# Side-chain changes in a nanobody designed against a DUF1659 protein

The target was a DUF1659 domain-containing protein from Anaerovibrio lipolyticus, possibly a single domain of it. The site combined a helical face with neighbouring loops and strands.

Target sequence: MVNRTVVSSALKFGFETEEEKNGQPVIETKTISNMNGLASDEDFQAVAGEIAPLYNKIPDIVYRVDTVALEAA

Starting nanobody (VHH) sequence: QVQLVESGGGVVQAGGSLRLSCAASGSTDNITRMAWYRQAPGNVRRLVAAILPAVGMTNYEDSVRGRFTISRDNAENTVSLQMNSLKPEDTAIYYCNVKAPEEGSPDLDRSWGQGTQVTVSS

Modelled complex:
């Protein structure tokens, strides 16, 4: 059995640009590091709602990114 | 894939109102952005309004701010555009657009409706 421990969490905003690569718009990202990895997805969404208006354009997507350590049981 | 069906277009006199509706079906669980675009004759398609459901954020083209309202009905996967105080310059084909993550890819899939005509007579 393998245990999982969240060792870091981040909130990431994706913005499509006018550049294309392989026929797809290039996505730029802005990252908010050091989020609480134990917080719910709903809490992450609430924080994203407070931060997103500070950017000059509307994001196309919001991600939660967790870094997880795998450990022996 | 997401399928989009627009409705609510028509002919209205200046100063009048219309409500456009766009129903999304198919793989709708992961839609990240919903928007209305419009294309007037001889012009490029331009963003009118967008909503980012995950954060409750909306954005509007300057010429429609205060007159148009974008909203989303979570239960029916429907995005609407309430258009008030319509002007002849609002005459265009209005298109619904959604974006969603493509599985296994960093890219976003984009889906478009077929468009609904709005004509504002003076």
């Amino acid at each position: 059995m393998v245990n999982r421990t969240v060792v870091s969490s981040a909130l990431k905003f994706g913005f499509e640009t006018e550049e294309e690569k392989n026929g797809q718009p290039v996505i730029e990202t802005k990252t908010i590091s050091n989020m609480n990895g134990l917080a719910s997805d709903e809490d992450f969404q609430a924080v994203a709602g407070e931060i997103a208006p500070l950017y000059n354009k509307i994001p196309d997507i919001v991600y939660r990114v967790d870094t997880v350590a795998l450990e022996a049981a | 894939q997401v399928q989009l069906v627009e409705s609510g277009g028509g002919v209205v006199q200046a100063g009048g109102s219309l409500r456009l509706s766009c129903a999304a079906s198919g793989s709708t669980d992961n839609i990240t952005r919903m928007a209305w675009y419009r294309q007037a004759p001889g012009n490029v398609r331009r963003l009118v309004a967008a909503i980012l459901p995950a954060v409750g954020m909306t954005n509007y083209e300057d010429s429609v701010r205060g007159r148009f309202t974008i909203s989303r009905d979570n239960a029916e996967n429907t995005v609407s555009l309430q258009m008030n105080s319509l002007k002849p310059e609002d005459t265009a084909i209005y298109y619904c657009n959604v974006k969603a993550p493509e599985e296994g890819s960093p890219d976003l899939d984009r889906s478009w409706g077929q468009g609904t005509q709005v004509t504002v007579s003076s």

Numbering is sequential along each chain. All structures and binding outcomes were computed, and none was measured experimentally.

Initially, the binder's CDR2 lay against target helix residues Ala48, Gly49, Ala52 and Pro53 and loop residues Ile58 and Pro59. CDR1 and CDR3 contacted target Ile61 and together supplied salt bridges to target Glu16 and Asp60. Each trial modified the best design so far, termed the reference, and was compared with it.

## Trial 1: I51V/N59H/L108I

With I51V/N59H/L108I, predicted binding came out about equal to the reference, which was retained. Binder His59 touched target Ile58 as asparagine had, while position 51 lost a marginal contact there. Binder Ile108 kept target Ile61 but lost Glu16 and Ile27, and binder Val55 exchanged target Gly49 for Val62.

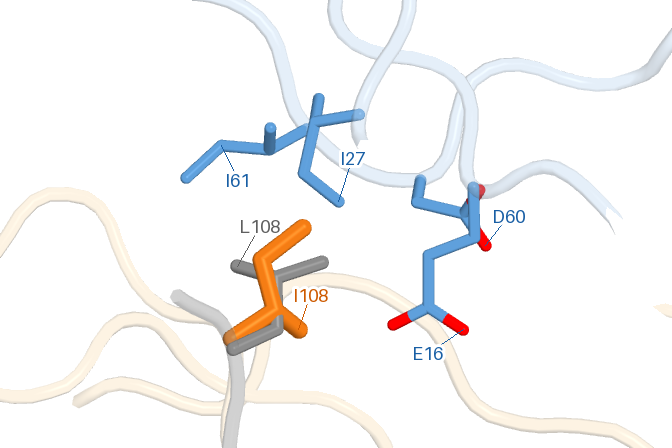
L108I beside target Glu16, Ile27, Asp60 and Ile61, with the old side chain gray, the new one orange and target residues blue. These views use one predicted model apiece and draw its polar contacts as dashes; the description keeps to bonds found in a majority of the models.

## Trial 2: T32V/P106R/R110N

After T32V/P106R/R110N, predicted affinity was lower, and the changes were dropped. Binder Thr32 had hydrogen-bonded to the target's Asp60 backbone, binder Arg110 had paired with target Glu16, and binder Pro106 had been peripheral. The variant could not be placed reliably, so any cost of removing the hydroxyl or salt bridge remained an inference.

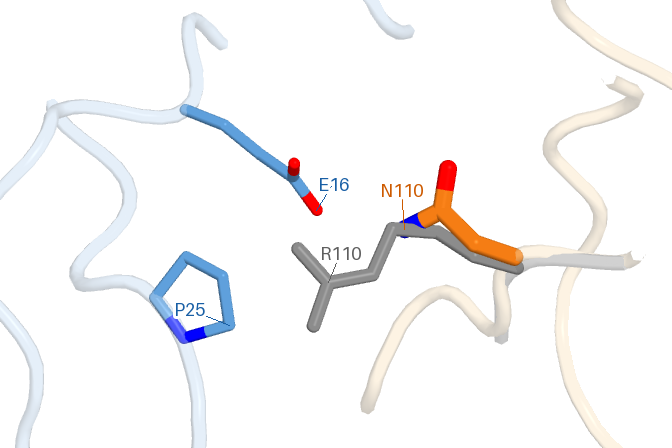
R110N, overlaid on the earlier design's pose, beside target Glu16 and Pro25.

## Trial 3: P101L/P106K/R110M

P101L/P106K/R110M rendered the binder neither more nor less potent in the prediction and was not adopted. Binder Pro101 had rested on target Ile61, and methionine could not reproduce Arg110's salt bridge to target Glu16. That bridge may have been dispensable, although the variant's pose was uncertain.

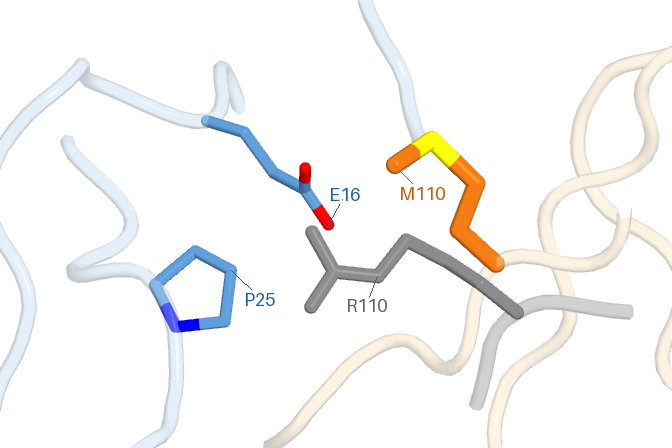
R110M beside target Glu16 and Pro25.

## Trial 4: A50M/V55A/P106V

A50M/V55A/P106V amounted to a downgrade in modelled binding and was discarded. Binder Val55 had covered target Ala48 and Gly49, whereas binder Ala50 and Pro106 had only grazed the target. Reduced helix coverage or crowding by methionine was plausible, but no dependable pose distinguished them.

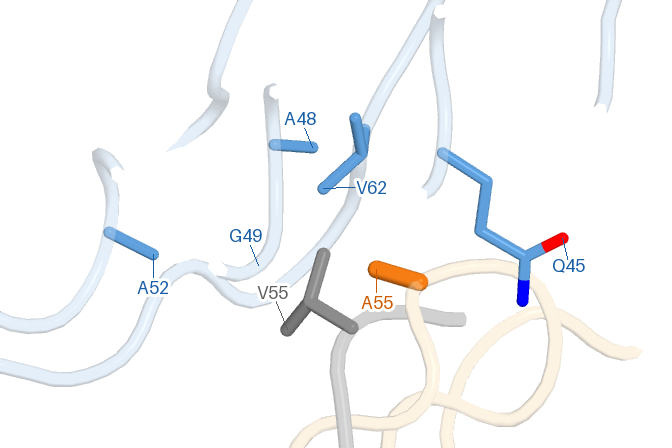
V55A beside target Ala48, Gly49 and Ala52.

## Trial 5: L108V

L108V weakened predicted affinity, so leucine stayed. Binder Leu108 had reached target Glu16, Ile27 and Ile61. The shorter valine may have spanned this surface less well, although its contacts could not be established.

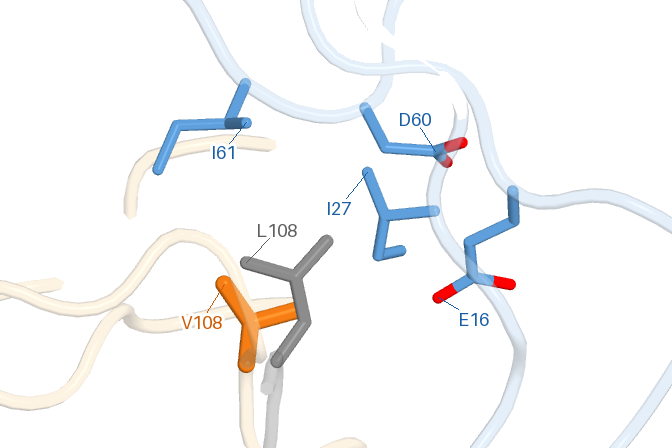
L108V beside target Glu16, Ile27, Asp60 and Ile61.

## Trial 6: V55T

With V55T, computed binding came out weaker, and the reference stood. Threonine resembles valine in shape but replaces a methyl with a hydroxyl, here at a position facing target Ala48 and Gly49. That polarity may have been costly in this particular background, but the variant's placement was too uncertain to tell.

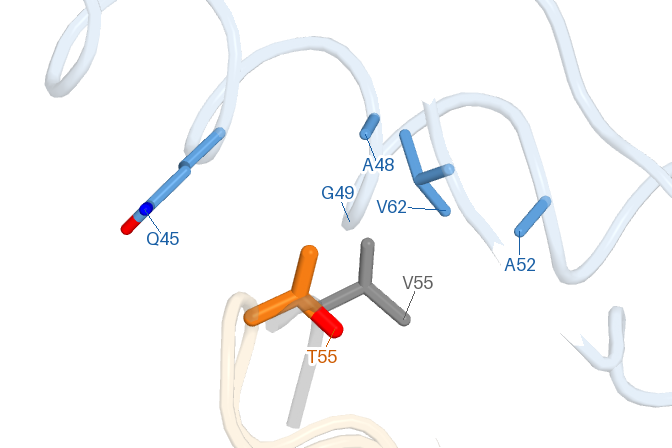
V55T beside target Ala48, Gly49 and Ala52.

## Trial 7: A54V

After A54V, predicted affinity was much higher, and the variant became the reference. Binder Ala54 had scarcely reached target Gln45, whereas Val54 formed a backbone hydrogen bond to it and packed against target Val62. Binder Ala50 and Leu52 also gained contacts with target Ile58 and Val62, respectively. The added hydrophobic bulk probably seated CDR2 more closely as a whole.

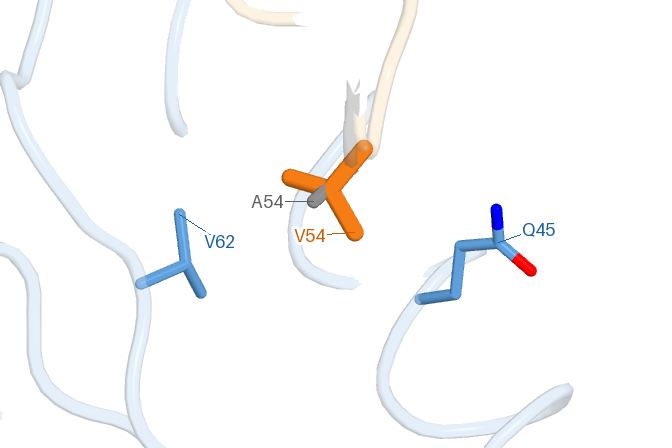
A54V beside target Gln45 and Val62.

## Trial 8: R110H

R110H made the nanobody a more potent binder in the prediction and was carried forward with A54V. Binder Arg110 had formed a salt bridge with target Glu16 and touched target Pro25. His110 instead hydrogen-bonded to Glu16 and lay against it, suggesting that a compact polar partner suited this carboxylate better than a long, flexible cation.

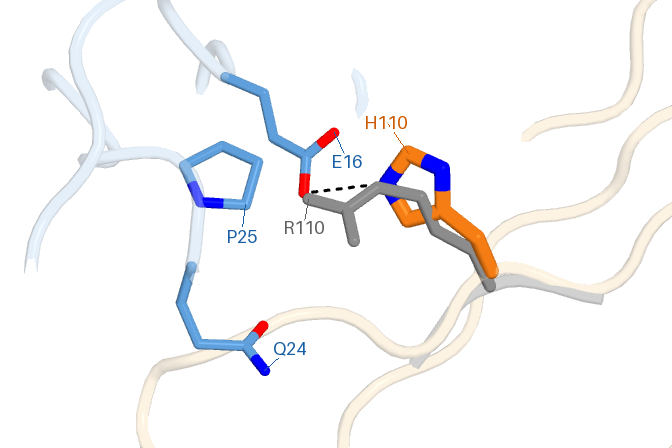
R110H beside target Glu16, Gln24 and Pro25.

## Trial 9: L52Y/M57I/K99R

L52Y/M57I/K99R was a large downgrade in predicted binding and was rejected. Binder Leu52 and Met57 had covered the nonpolar patch around target Ile58 and Pro59, while binder Lys99 had bridged target Glu16 and Asp60. A bulky ring, a branched side chain or a larger cation could each have disturbed the fit, but no reliable pose emerged to show which.

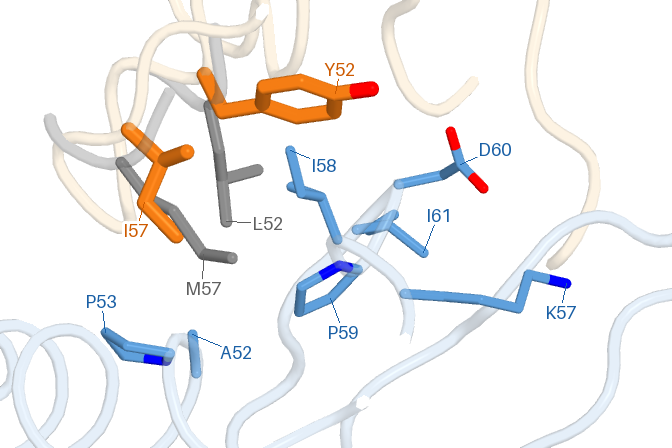
L52Y and M57I beside target Ala52, Pro53, Ile58 and Pro59.

## Trial 10: T32K/R33G/P101I

T32K/R33G/P101I greatly weakened computed affinity and was not kept. Binder Lys32 lost threonine's hydrogen bond to the target's Asp60 backbone and only brushed target Ile61. Binder Gly33 lost arginine's salt bridge to Asp60, whereas binder Ile101 preserved contact with Ile61. Packing also diminished at binder Ala50, Leu52 and Lys99. Disengagement of CDR1 from Asp60 was a likely cause, although no change was isolated.

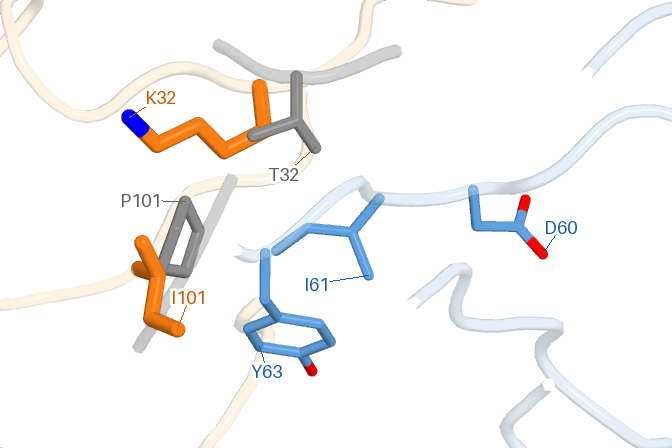
T32K and P101I beside target Asp60, Ile61 and Tyr63.

## Trial 11: T32F/N59H/L108K

With T32F/N59H/L108K, modelled binding came out far weaker, leaving the reference in place. Phenylalanine removed the hydroxyl of binder Thr32 near target Asp60, and lysine put a charge where binder Leu108 had met target Ile27 and Ile61. Either seemed more suspect than N59H, which had appeared in a neutral combination, but the new contacts were unresolved.

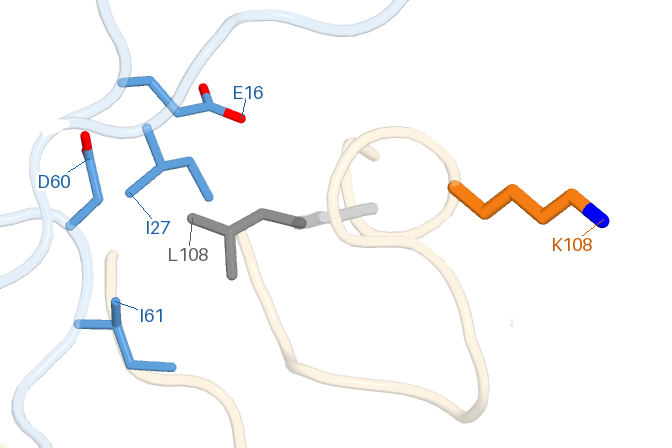
L108K, overlaid on the earlier design's pose, beside target Glu16, Ile27 and Ile61.

## Trial 12: D107Q

After D107Q, predicted affinity was essentially the same, and aspartate was retained. Both binder side chains lay against target Gln24, suggesting that this contact did not require a negative charge.

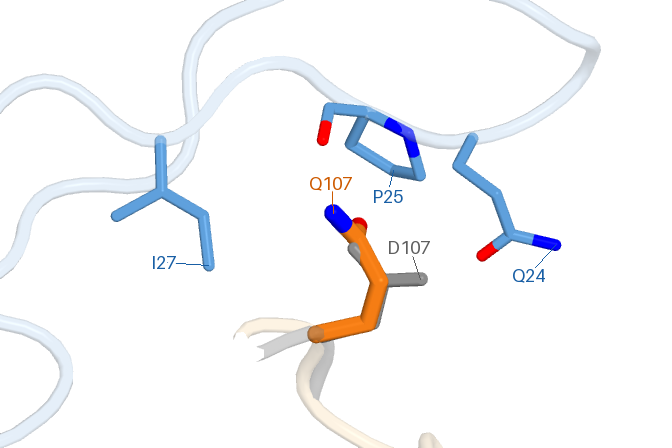
D107Q beside target Gln24, Pro25 and Ile27.

## Trial 13: V55T/P101A/E102R

V55T/P101A/E102R increased the binder's predicted potency, and all three changes entered the reference. Binder Thr55 kept valine's contacts with target Ala48 and Gly49. Binder Ala101 largely withdrew from target Ile61, and binder Arg102 grazed target Gln24, where glutamate had made no lasting contact. Elsewhere, binder Val54 gained packing against target Gln45, while binder Leu108 lost target Ile27.

V55T alone had been unfavorable in trial 6, so its effect may have depended on the adjacent Val54, or its companions may have outweighed it. The contacts did not settle this.

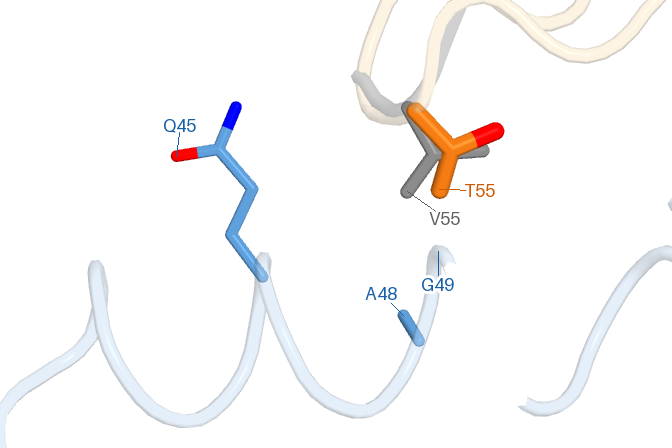
V55T beside target Gln45, Ala48 and Gly49.

## Trial 14: D107Q

D107Q, repeated on the updated reference, was neutral for predicted binding and was again set aside. Binder Gln107 simply took over aspartate's contact with target Gln24.

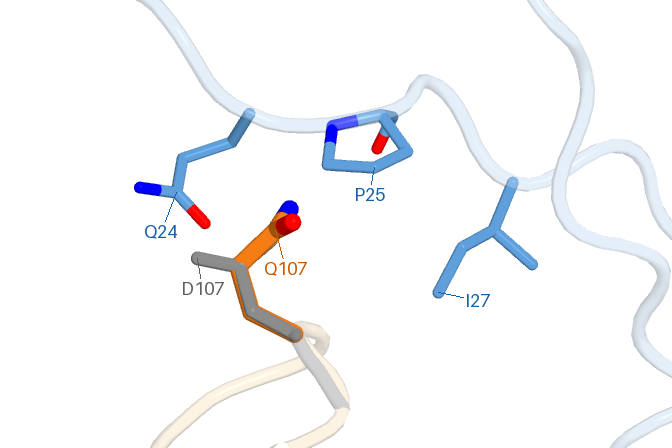
D107Q beside target Gln24, Pro25 and Ile27.

## Trial 15: P53V/M57T/D107Q

P53V/M57T/D107Q improved computed affinity and gave the new reference. Binder position 53 made no persistent target contact before or after. Binder Thr57 kept target Ala52 and Pro53 but gave up methionine's reach to Ile58 and Pro59, and binder Gln107 remained against target Gln24. Because D107Q alone had been neutral, the CDR2 changes were the likelier source, perhaps through loop conformation. The contacts themselves did not explain the gain.

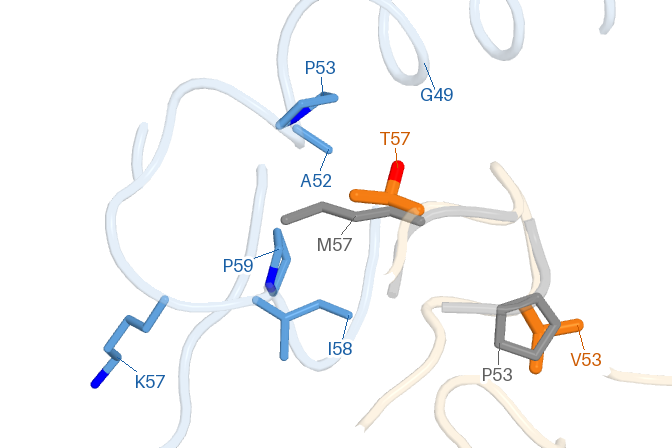
M57T and P53V with target Ala52, Pro53, Ile58 and Pro59.

## Trial 16: L52I

With L52I, predicted binding came out weaker, and leucine was kept. Binder Ile52 still touched target Ile58 and Pro59 but no longer reached Val62. Since the two side chains are isomers, the loss pointed to shape, with leucine's more distant branch apparently fitting this patch better.

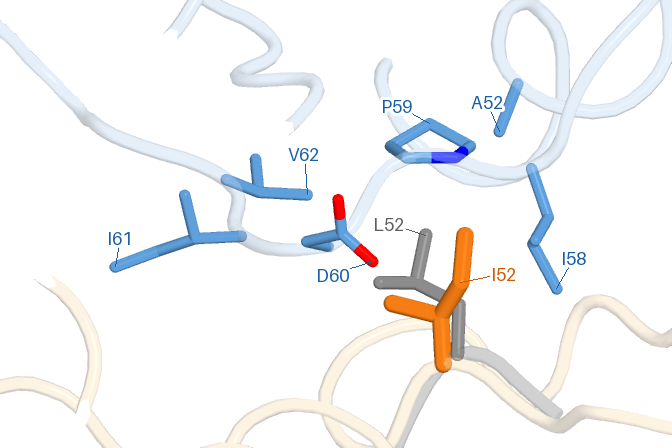
L52I beside target Ile58, Pro59 and Val62.

## Trial 17: V54Y/T57V/L108N

After V54Y/T57V/L108N, expected affinity was much lower, and the changes were discarded. Tyrosine may have been too large for binder Val54's place beside target Gln45 and Val62, and asparagine too polar to replace binder Leu108 against target Ile61. T57V removed a hydroxyl near the target helix. Without a trustworthy pose or separate variants, these effects could not be apportioned.

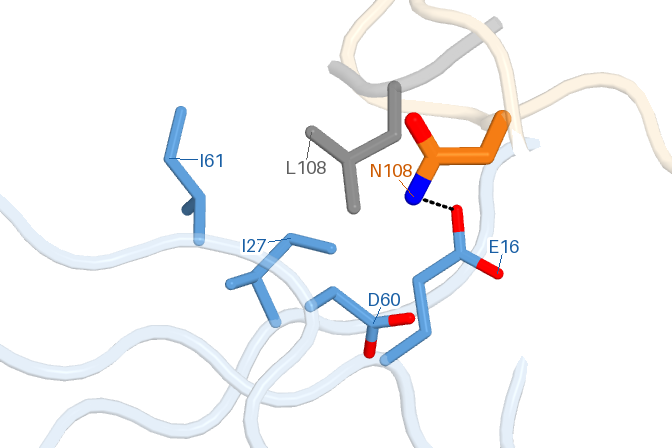
L108N beside target Glu16, Ile27, Asp60 and Ile61.

## Final design and target preferences

The best design came from trial 15 and carried P53V/A54V/V55T/M57T/P101A/E102R/D107Q/R110H. Its predicted binding was far stronger than that of the starting nanobody, and its interface was modelled with confidence.

Final sequence: QVQLVESGGGVVQAGGSLRLSCAASGSTDNITRMAWYRQAPGNVRRLVAAILVVTGTTNYEDSVRGRFTISRDNAENTVSLQMNSLKPEDTAIYYCNVKAAREGSPQLDHSWGQGTQVTVSS

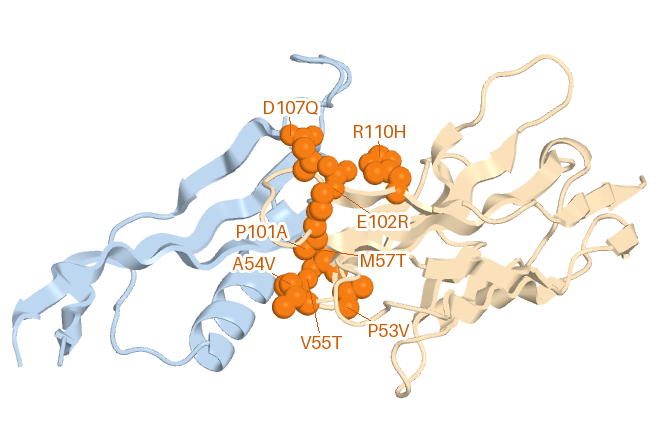
The final complex, with the target pale blue, the binder pale orange and side chains that differ from the start as orange spheres.

The predictions favored a closely fitted CDR2 over the target's helix and the nonpolar patch of Ile58, Pro59 and Val62. Valine at binder position 54 gave the clearest gain, and leucine was preferred to isoleucine at 52. Binder Ala50 and Asn59 added contacts with target Ile58. Threonines at binder 55 and 57 fitted against the helix, although both were accepted only in combinations.

At the target's acidic residues, the predictions favored keeping binder Thr32 and Arg33 on Asp60, Lys99 between Asp60 and Glu16, and histidine at 110 as a hydrogen-bond partner for Glu16. Leucine remained the choice at binder 108, against target Ile61, while binder 107 accepted aspartate or glutamine.

Single changes argued against shortening binder Leu108 to valine, moving the branch of Leu52, or introducing Thr55 alone into the starting loop. Combined changes argued, less specifically, against aromatic bulk at binder 32, 52 or 54, polar or charged residues at 108, and removal of the CDR1 partners of target Asp60.